The target is a transglycosylase SLT domain-containing protein from Mycosphaerellaceae, a family of fungi, and the sequence shown may be only one domain of it. Related enzymes are best known for cutting the sugar strands of bacterial cell walls. The binder is a minibinder of 63 residues.

Target sequence: MLADLPVAKWVSFEDMWTNNLDTLQNSCGLLDYGENDSAEEIQDIYNAIQDRANASLVDHRLILAFILQESKGCVRVPSTKSSGGVKNTGLMQAHNGHEYSKTHQQASIMIMIQDGVQGTKKGNGIVQELNAYYGNPYAAARAYNSGYIPSSGDLSEAAGATACYVSDIANRLTGWVKATSTCSETGH

Starting binder sequence: MDIDPDEATVELLKNPELAELLGFYPGEMENGKFTEESYQRVAKAMYLYRNEGLDAFLEYARS

Backbone model:
């Protein structure tokens, strides 16, 4: 179980970005969501991550890990619904957040990332989850996905969320960018 | 006299004091979607801020 890997084992942001650039460049097409992100869209994601990390004090590596988990970086990712019917939108699949707008490309990319990092009126972002779990990024990741930590403390236990979410986050943070996900699709 | 709404919105969000004054708090935004009206409002507010200063921005933000 990878739930408690220390931050010292995390790769640098630039290594993490480079390791995942192929995914960022090709995810829309591979997932059949439309055209792949343009070079400009990818640059806007990079810039928005840096800006929102600075504004929120959330580690930029964690922000990138969440983007990769939630959308693979595809700006055209469709909205999803949780088991409670709540719409999750955009690059970070934020609870009641915003969607991409091609007409306002740079702004909507920043807003989608702000939604996930800093939260929406109706949903917690990474900031709120890190505060709730004393800075534990893996507990925050589980809570972001499911809204809850099981009483067992086992972060891989499904509770209406994608199983193995935390293990996939940890693999990206520690440099296992092409590792096969051990998660199978389960009910959301 | 308008500036690019995309650039204006990015600039606003990088300036949390101005964003707050215009009603764009992180985690406090209304339950509705950021709309074309929102982008246009931000573009006008930031144009006024750049060219006429904070008082003009505030007067527009309150309208």
């Amino acid at each position: 179980m990878l739930a408690d890997l220390p931050v010292a084992k995390w790769v640098s942001f630039e290594d993490m970005w480079t390791n995942n650039l192929d995914t960022l460049q090709n995810s829309c097409g591979l997932l059949d969501y439309g055209e792949n992100d343009s070079a400009e869209e990818i640059q806007d994601i990079y810039n928005a991550i840096q800006d929102r990390a600075n504004a929120s004090l959330v580690d930029h590596r964690l922000i990138l890990a969440f983007i990769l988990q939630e959308s693979k970086g595809c700006v055209r990712v469709p909205s999803t619904k949780s088991s409670g019917g709540v719409k999750n939108t955009g690059l970070m699949q934020a609870h009641n957040g915003h969607e991409y707008s091609k007409t306002h490309q740079q702004a909507s990319i920043m807003i989608m990332i702000q939604d996930g990092v800093q939260g929406t009126k109706k949903g917690n972002g990474i900031v709120q989850e890190l505060n709730a779990y004393y800075g534990n990024p893996y507990a925050a990741a589980r809570a972001y996905n499911s809204g809850y930590i099981p009483s067992s403390g086992d972060l891989s236990e499904a509770a209406g969320a994608t199983a193995c979410y935390v293990s996939d986050i940890a693999n990206r943070l520690t440099g296992w960018v092409k590792a096969t996900s051990t998660c199978s699709e389960t009910g959301h | 006299m308008d500036i690019d709404p995309d650039e204006a919105t990015v600039e606003l969000l990088k300036n949390p004091e101005l964003a707050e004054l215009l009603g764009f708090y992180p985690g406090e935004m209304e339950n509705g979607k950021f709309t074309e009206e929102s982008y246009q409002r931000v573009a006008k507010a930031m144009y006024l801020y750049r060219n006429e200063g904070l008082d003009a921005f505030l007067e527009y933000a309150r309208s």

The site combines helical and loop surfaces of the target. Asp51 and Arg52 lie in one helical stretch, and Gln105 to Gln118 supply several more helical contacts. Around them run loops containing Asn96 to Glu99, Thr103 and His104, and Gly119 to Lys122. The surface is therefore mixed: acidic at Asp51 and Glu99, basic at Lys121, and less polar around Ala107, Met110 and Ile111.

No binding has been measured here; the structures and the outcomes alike are computed predictions. Each step applies one or more substitutions to the reference, meaning the best design so far. A variant becomes the new reference only if it is predicted to bind better.

### Step 1: P26S, G27E, Y39K

Problem: With P26S, G27E and Y39K made together, is the binder predicted to hold the target more firmly?

Solution: No, much less firmly, so the starting design remains the reference. In it, the binder's Pro26 lies against the target's Gln114 and Gln118, Gly27 shares backbone hydrogen bonds with Gly119 and Lys121, and Tyr39, in helix 3, rests on His104 and Ala107. The model finds no dependable placement for the variant, so its new contacts cannot be read. Losing the large aromatic ring at 39 may contribute, but three changes arrive at once and none can be blamed alone.

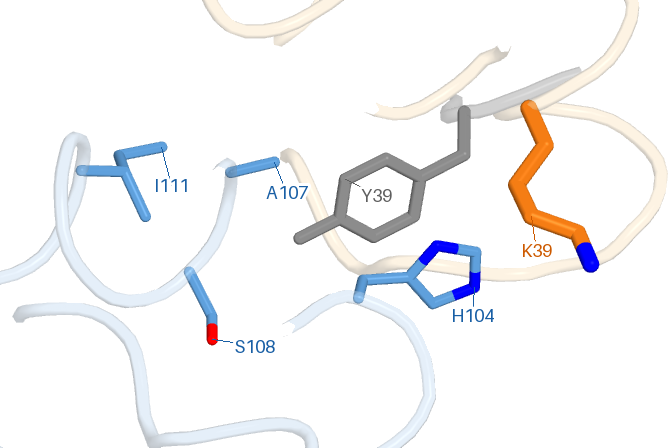
Close-up of Y39K, with the binder's old side chain in gray, the new one in orange, and the target's His104, Ala107, Ser108 and Ile111 in blue. These views use one predicted model apiece and draw its polar contacts as dashes; a bond that most other predictions lack is treated as absent in the text.

### Step 2: Y39H

Problem: Is there any predicted binding benefit from Y39H?

Solution: None. It is a serious predicted liability, and the reference stays as it is. Tyr39 of the binder covers the target's His104 and Ala107 from helix 3. With His39 the model no longer places the binder reliably. Histidine keeps an aromatic ring, but a smaller and more polar one, which probably covers this patch less well. Here the substitution stands alone, so the predicted loss belongs to it.

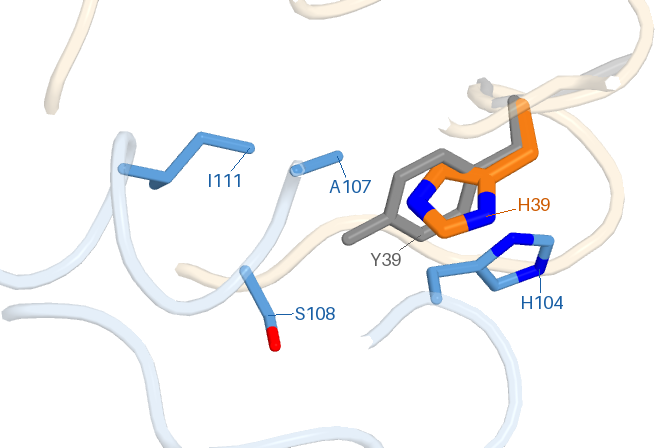
Close-up of Y39H, with the variant laid onto the earlier design's pose and the target's His104, Ala107, Ser108 and Ile111 drawn.

### Step 3: K14M, E28M, M29D

Problem: Summarise the predicted binding consequence of the K14M, E28M, M29D variant.

Solution: Strongly reduced binding, so none of the three is kept. In the reference, the binder's Lys14, in helix 1, sits against the target's Asp51. In the loop, Glu28 makes only marginal contact with Lys121, while Met29 rests on His98. The variant has no trustworthy pose to compare. One plausible factor is that methionine at 14 removes a positive charge facing an acidic residue, though the step cannot separate this from the two loop changes.

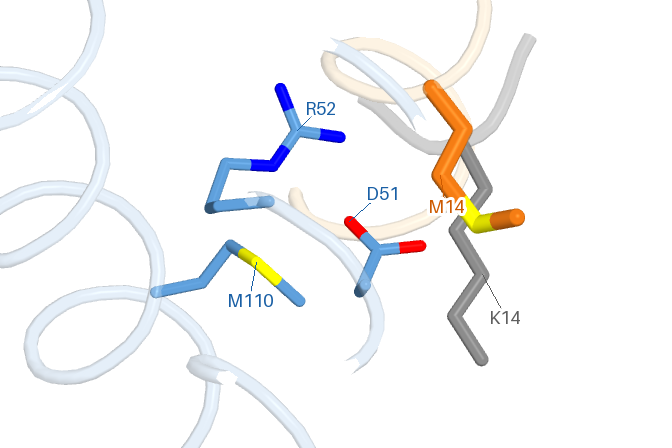
Close-up of K14M, showing the old and new side chains near the target's Asp51, Arg52 and Met110.

### Step 4: K14L

Problem: Consider K14L. Is it predicted to raise, lower or preserve binding to the target?

Solution: It lowers predicted binding by a large margin, and Lys14 stays. That lysine lies against the target's Asp51, and with Leu14 the model offers no reliable arrangement. Leucine is nonpolar and cannot answer the negative charge of Asp51, which is the likely reason. This is the only change made, so the predicted drop is its own.

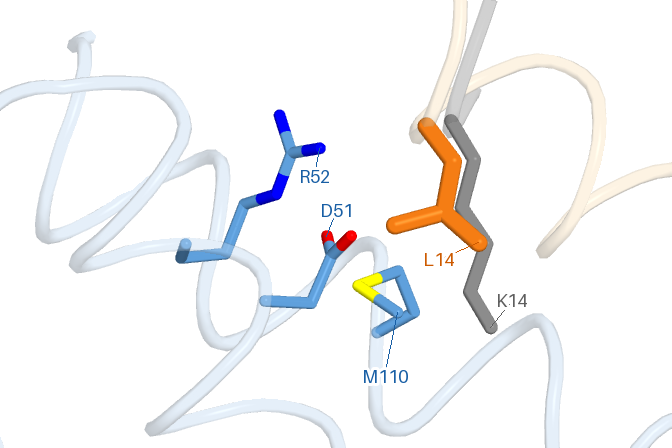
Close-up of K14L, showing the old and new side chains near the target's Asp51, Arg52 and Met110.

### Step 5: D6S, K14I, E36W

Problem: Say whether D6S, K14I and E36W together are predicted to hurt or help binding.

Solution: They hurt it badly, and the reference is unchanged. The binder's Asp6, in helix 1, touches His104, Gln106 and Ala107, and its side chain hydrogen-bonds to the backbone of the latter two. Lys14 meets Asp51, and Glu36, in helix 3, hydrogen-bonds to His104. No new contacts can be read with confidence. All three substitutions remove a charged side chain from a polar contact, which may explain the fall, but their shares remain unknown.

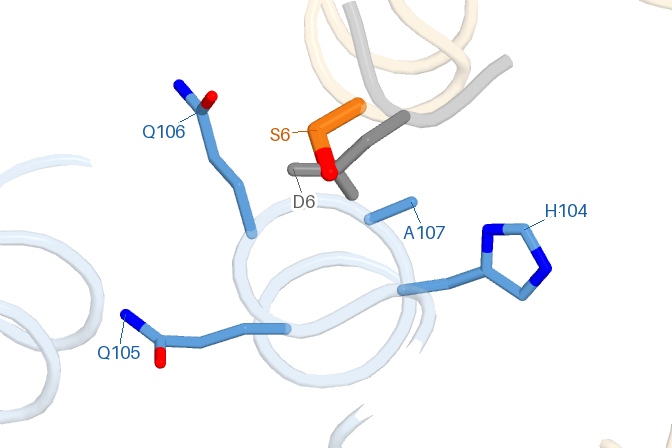
Close-up of D6S, with the variant laid onto the earlier design's pose and the target's His104, Gln105, Gln106 and Ala107 drawn.

### Step 6: E7Q, K14R, N31D

Problem: If E7Q, K14R and N31D are introduced together, is the binder expected to hold the target more firmly?

Solution: Yes, more firmly, and all three carry forward in a new reference. Arg14 keeps the positive charge of Lys14 and now forms a salt bridge with the target's Asp51. Gln7, where glutamate had no steady contact, just reaches Gln106. Asp31, in the loop, replaces an asparagine without target contacts and settles against Asn96. Nearby, Met29 gains a backbone hydrogen bond with Lys121, and Glu30 lies against that same lysine. The charge pairing at 14 is a reasonable part of the explanation, but the gain belongs to the group.

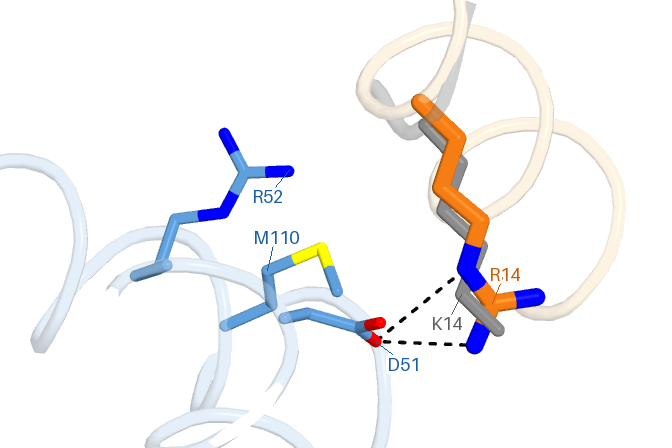
Close-up of K14R, showing the old and new side chains near the target's Asp51, Arg52 and Met110.

### Step 7: S38T, Q40E

Problem: Is any binding benefit predicted from S38T with Q40E?

Solution: None. The pair is a predicted liability, though not a drastic one, and it is dropped. Neither position, both in helix 3, has a steady target contact before or after. The differences appear elsewhere: Gly32 gains a backbone hydrogen bond with Glu99 and Lys33 moves against that residue, while Val10 loses Ala107, Pro26 loses Gln118 and Met29 loses its backbone bond with Lys121. The losses may outweigh the gains, but the contacts do not show how these two substitutions would cause them.

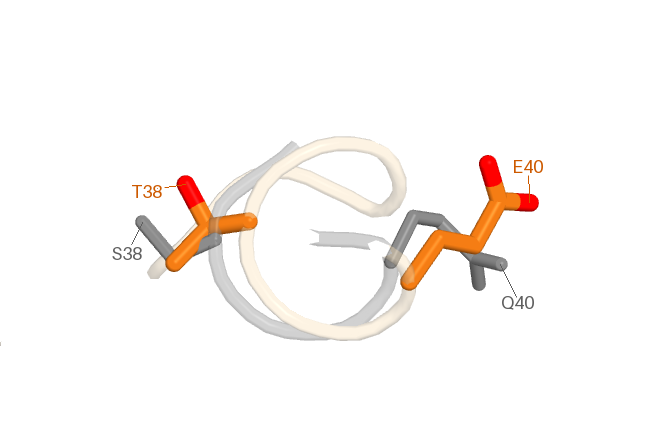
Close-up of S38T and Q40E, with no target residue close enough to be drawn.

### Step 8: L13D, E36V

Problem: Summarise the predicted effect of the L13D, E36V variant on binding.

Solution: Greatly reduced binding, so the reference stands. The binder's Leu13, in helix 1, rests on the target's Met110 and Ile111, while its backbone hydrogen-bonds to Arg52. Glu36 both touches His104 and hydrogen-bonds to it. The variant yields no dependable pose. Aspartate puts a charge where leucine met nonpolar side chains, a likely handicap, but valine also gives up the polar contact at 36, and the two effects are not separated.

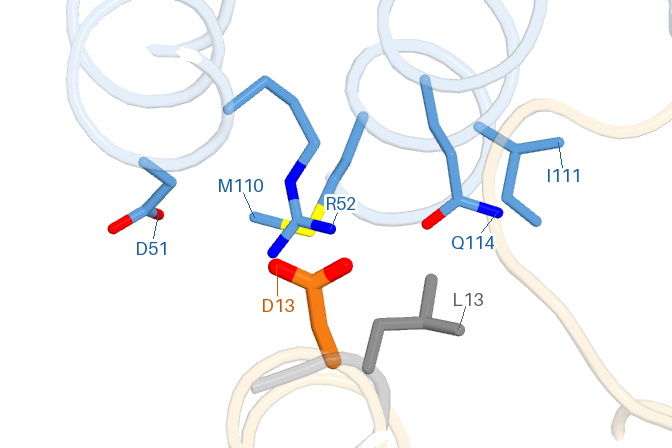
Close-up of L13D, with the variant laid onto the earlier design's pose and the target's Asp51, Arg52, Met110, Ile111 and Gln114 drawn.

### Step 9: Y39H

Problem: Consider Y39H again, now on the reference from step 6. Is it predicted to raise, lower or preserve binding?

Solution: It lowers predicted binding sharply, and Tyr39 remains. The contacts at stake are those of step 2, with the target's His104 and Ala107, and again the histidine variant has no reliable placement. The improved surroundings do not rescue it. The smaller, more polar ring is still the simplest inferred reason.

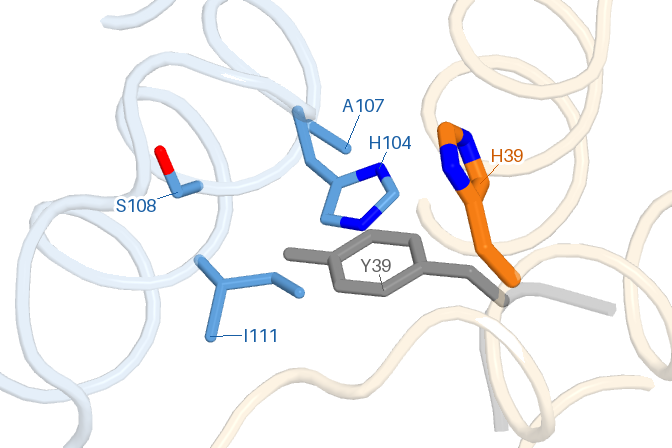
Close-up of Y39H, showing the old and new side chains near the target's His104, Ala107, Ser108 and Ile111.

### Step 10: S38T, R41K

Problem: Say whether S38T and R41K together are predicted to help or hurt binding.

Solution: They help, and both join the reference. Neither helix 3 position touches the target steadily before or after. Between them, however, Tyr39 adds contact with the target's Ile111, while Met29 gives up its contact with His98. The broader reach of Tyr39 may account for the gain, but the contacts do not show which substitution brings it about.

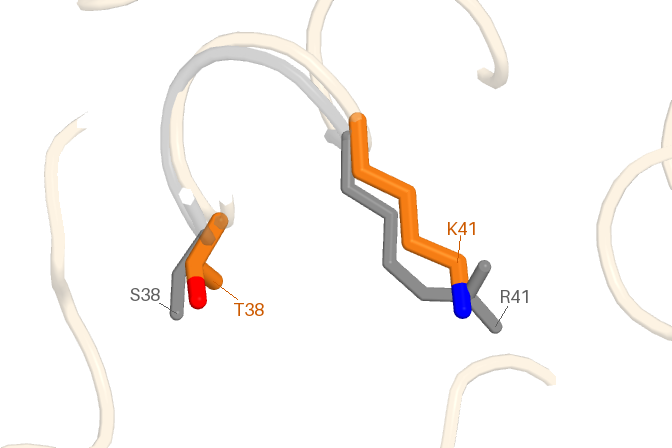
Close-up of S38T and R41K, with no target residue close enough to be drawn.

### Step 11: T9L, M29D

Problem: With T9L and M29D in place, would the binder be expected to grip the target more firmly?

Solution: No, far less firmly, and both are discarded. The binder's Thr9, in helix 1, rests on the target's Ala107, and Met29 shares a backbone hydrogen bond with Lys121. The model gives no confident arrangement for Leu9 or Asp29. The old contacts alone do not explain so large a drop, nor say which substitution matters more.

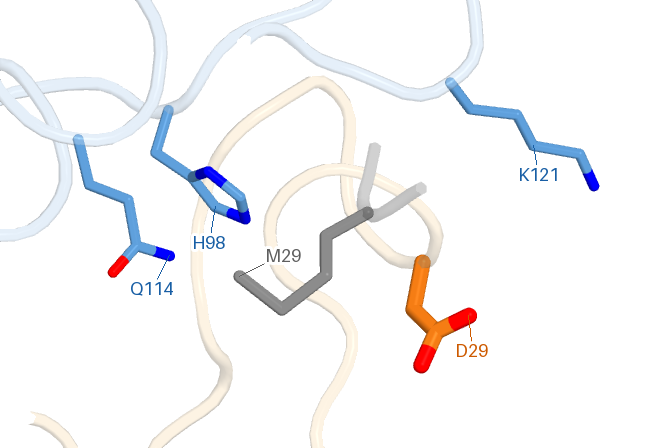
Close-up of M29D, with the variant laid onto the earlier design's pose and the target's His98, Gln114 and Lys121 drawn.

### Step 12: Y39K

Problem: Does Y39K, made alone, bring any predicted binding benefit?

Solution: None. It is a heavy predicted liability, and the reference keeps its tyrosine. Tyr39 now spans the target's His104, Ala107 and Ile111, and no trustworthy pose replaces that arrangement. Lysine is long but has no aromatic ring, and its charge probably suits the less polar part of this patch poorly.

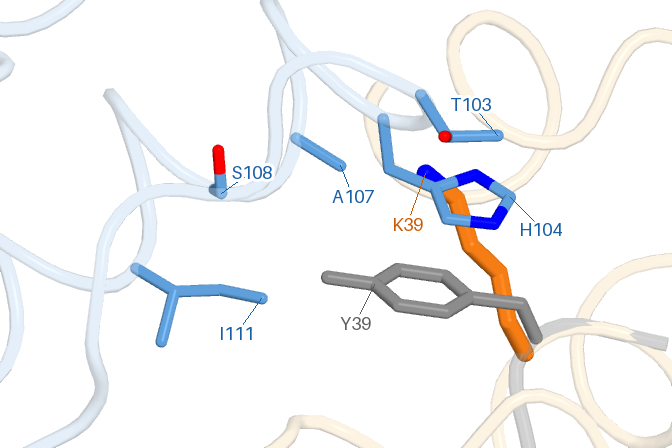
Close-up of Y39K, with the variant laid onto the earlier design's pose and the target's Thr103, His104, Ala107, Ser108 and Ile111 drawn.

### Step 13: F24L

Problem: Summarise the predicted binding consequence of F24L.

Solution: Enhanced binding, so Leu24 enters the reference. Position 24 is in a loop and has no steady target contact with either side chain. Elsewhere, the binder's Glu30 gains a hydrogen bond to Asn96, while Pro26 loses Gln118 and Asp31 comes close to Glu99, a pairing of like charges. The new hydrogen bond may help, but how a change at 24 produces it is not evident from the contacts.

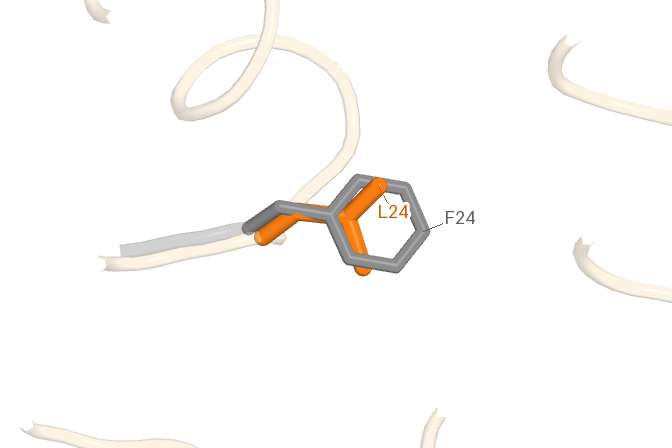
Close-up of F24L, with no target residue close enough to be drawn.

### Step 14: D6I, L13E, R14Q

Problem: Consider D6I, L13E and R14Q together. Are they predicted to raise, lower or preserve binding?

Solution: They lower it severely, and the reference is retained. Asp6 hydrogen-bonds to the target's His104 and to the backbone of Gln105 and Gln106; Leu13 rests on Met110; Arg14 forms its salt bridge with Asp51. None of the replacements has a readable pose. Each reverses the local character, from charged to uncharged at 6 and 14 and from nonpolar to charged at 13, which plausibly explains the joint loss.

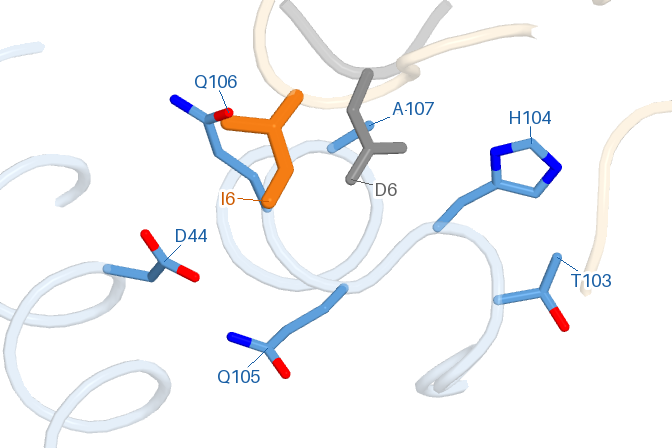
Close-up of D6I, with the variant laid onto the earlier design's pose and the target's Asp44, Thr103, His104, Gln105, Gln106 and Ala107 drawn.

### Step 15: D6N, K33L

Problem: Say whether D6N with K33L is predicted to hurt or help binding.

Solution: It hurts, plainly but less than the collapses above, and neither is kept. Asn6 still hydrogen-bonds to the target's backbone, at Gln106 and Ala107, but loses the bond to His104. Leu33 has only slight contact with His98, where Lys33 rested firmly. Glu30 exchanges its hydrogen bond to Asn96 for a salt bridge with Lys121, and Asp31 is no longer near Glu99. Loss of the acidic charge at 6 may matter, but the pair is not separated.

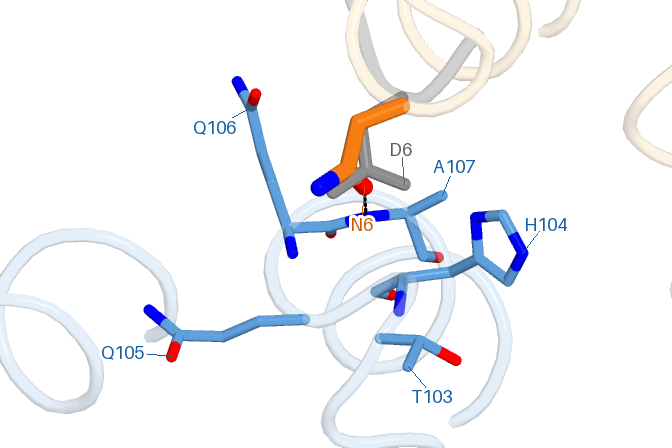
Close-up of D6N, showing the old and new side chains near the target's Thr103, His104, Gln105, Gln106 and Ala107.

### The best design

The overall best is the reference set in step 13. It carries E7Q, K14R, F24L, N31D, S38T and R41K, and is predicted to bind far better than the start.

Final binder sequence: MDIDPDQATVELLRNPELAELLGLYPGEMEDGKFTEETYQKVAKAMYLYRNEGLDAFLEYARS

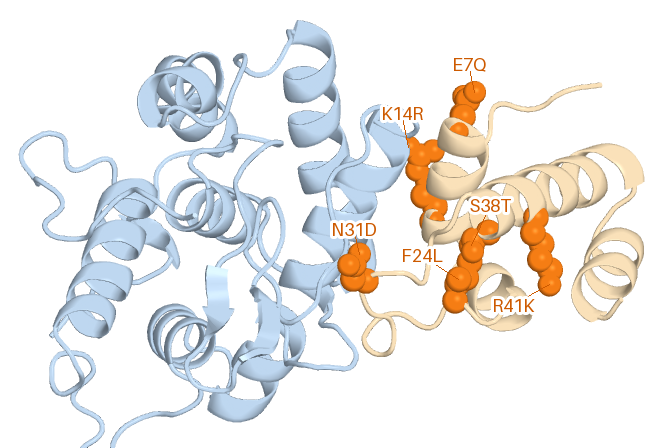
The whole final complex, with the target in pale blue, the binder in pale orange, and the side chains that differ from the start as orange spheres.

### What this target wants from a binder

The predictions favor a large aromatic side chain at 39, against His104, Ala107 and Ile111. This is the best-supported lesson, since histidine and lysine each fail there when tried alone. Position 14 favors a positive charge facing Asp51: leucine fails alone, methionine, isoleucine and glutamine fail in groups, and arginine belongs to a group that gains.

Other lessons are more tentative because the substitutions came in company. Position 6 appears to want an acidic side chain near His104 and the neighboring backbone, position 13 a nonpolar one against Met110, and position 36 a glutamate that can hydrogen-bond to His104. In the loop, residues 29 to 31 reach Asn96, His98 and Lys121 partly through their backbone, so changes there call for caution, and acidic residues near Glu99 risk repulsion.

Positions without target contact still deserve attention: F24L alone is predicted to help, while S38T accompanies a gain with R41K and a loss with Q40E. What the predictions advise against is removing the ring at 39, the positive charge at 14 or, less certainly, the acid at 6, and placing a charge at 13.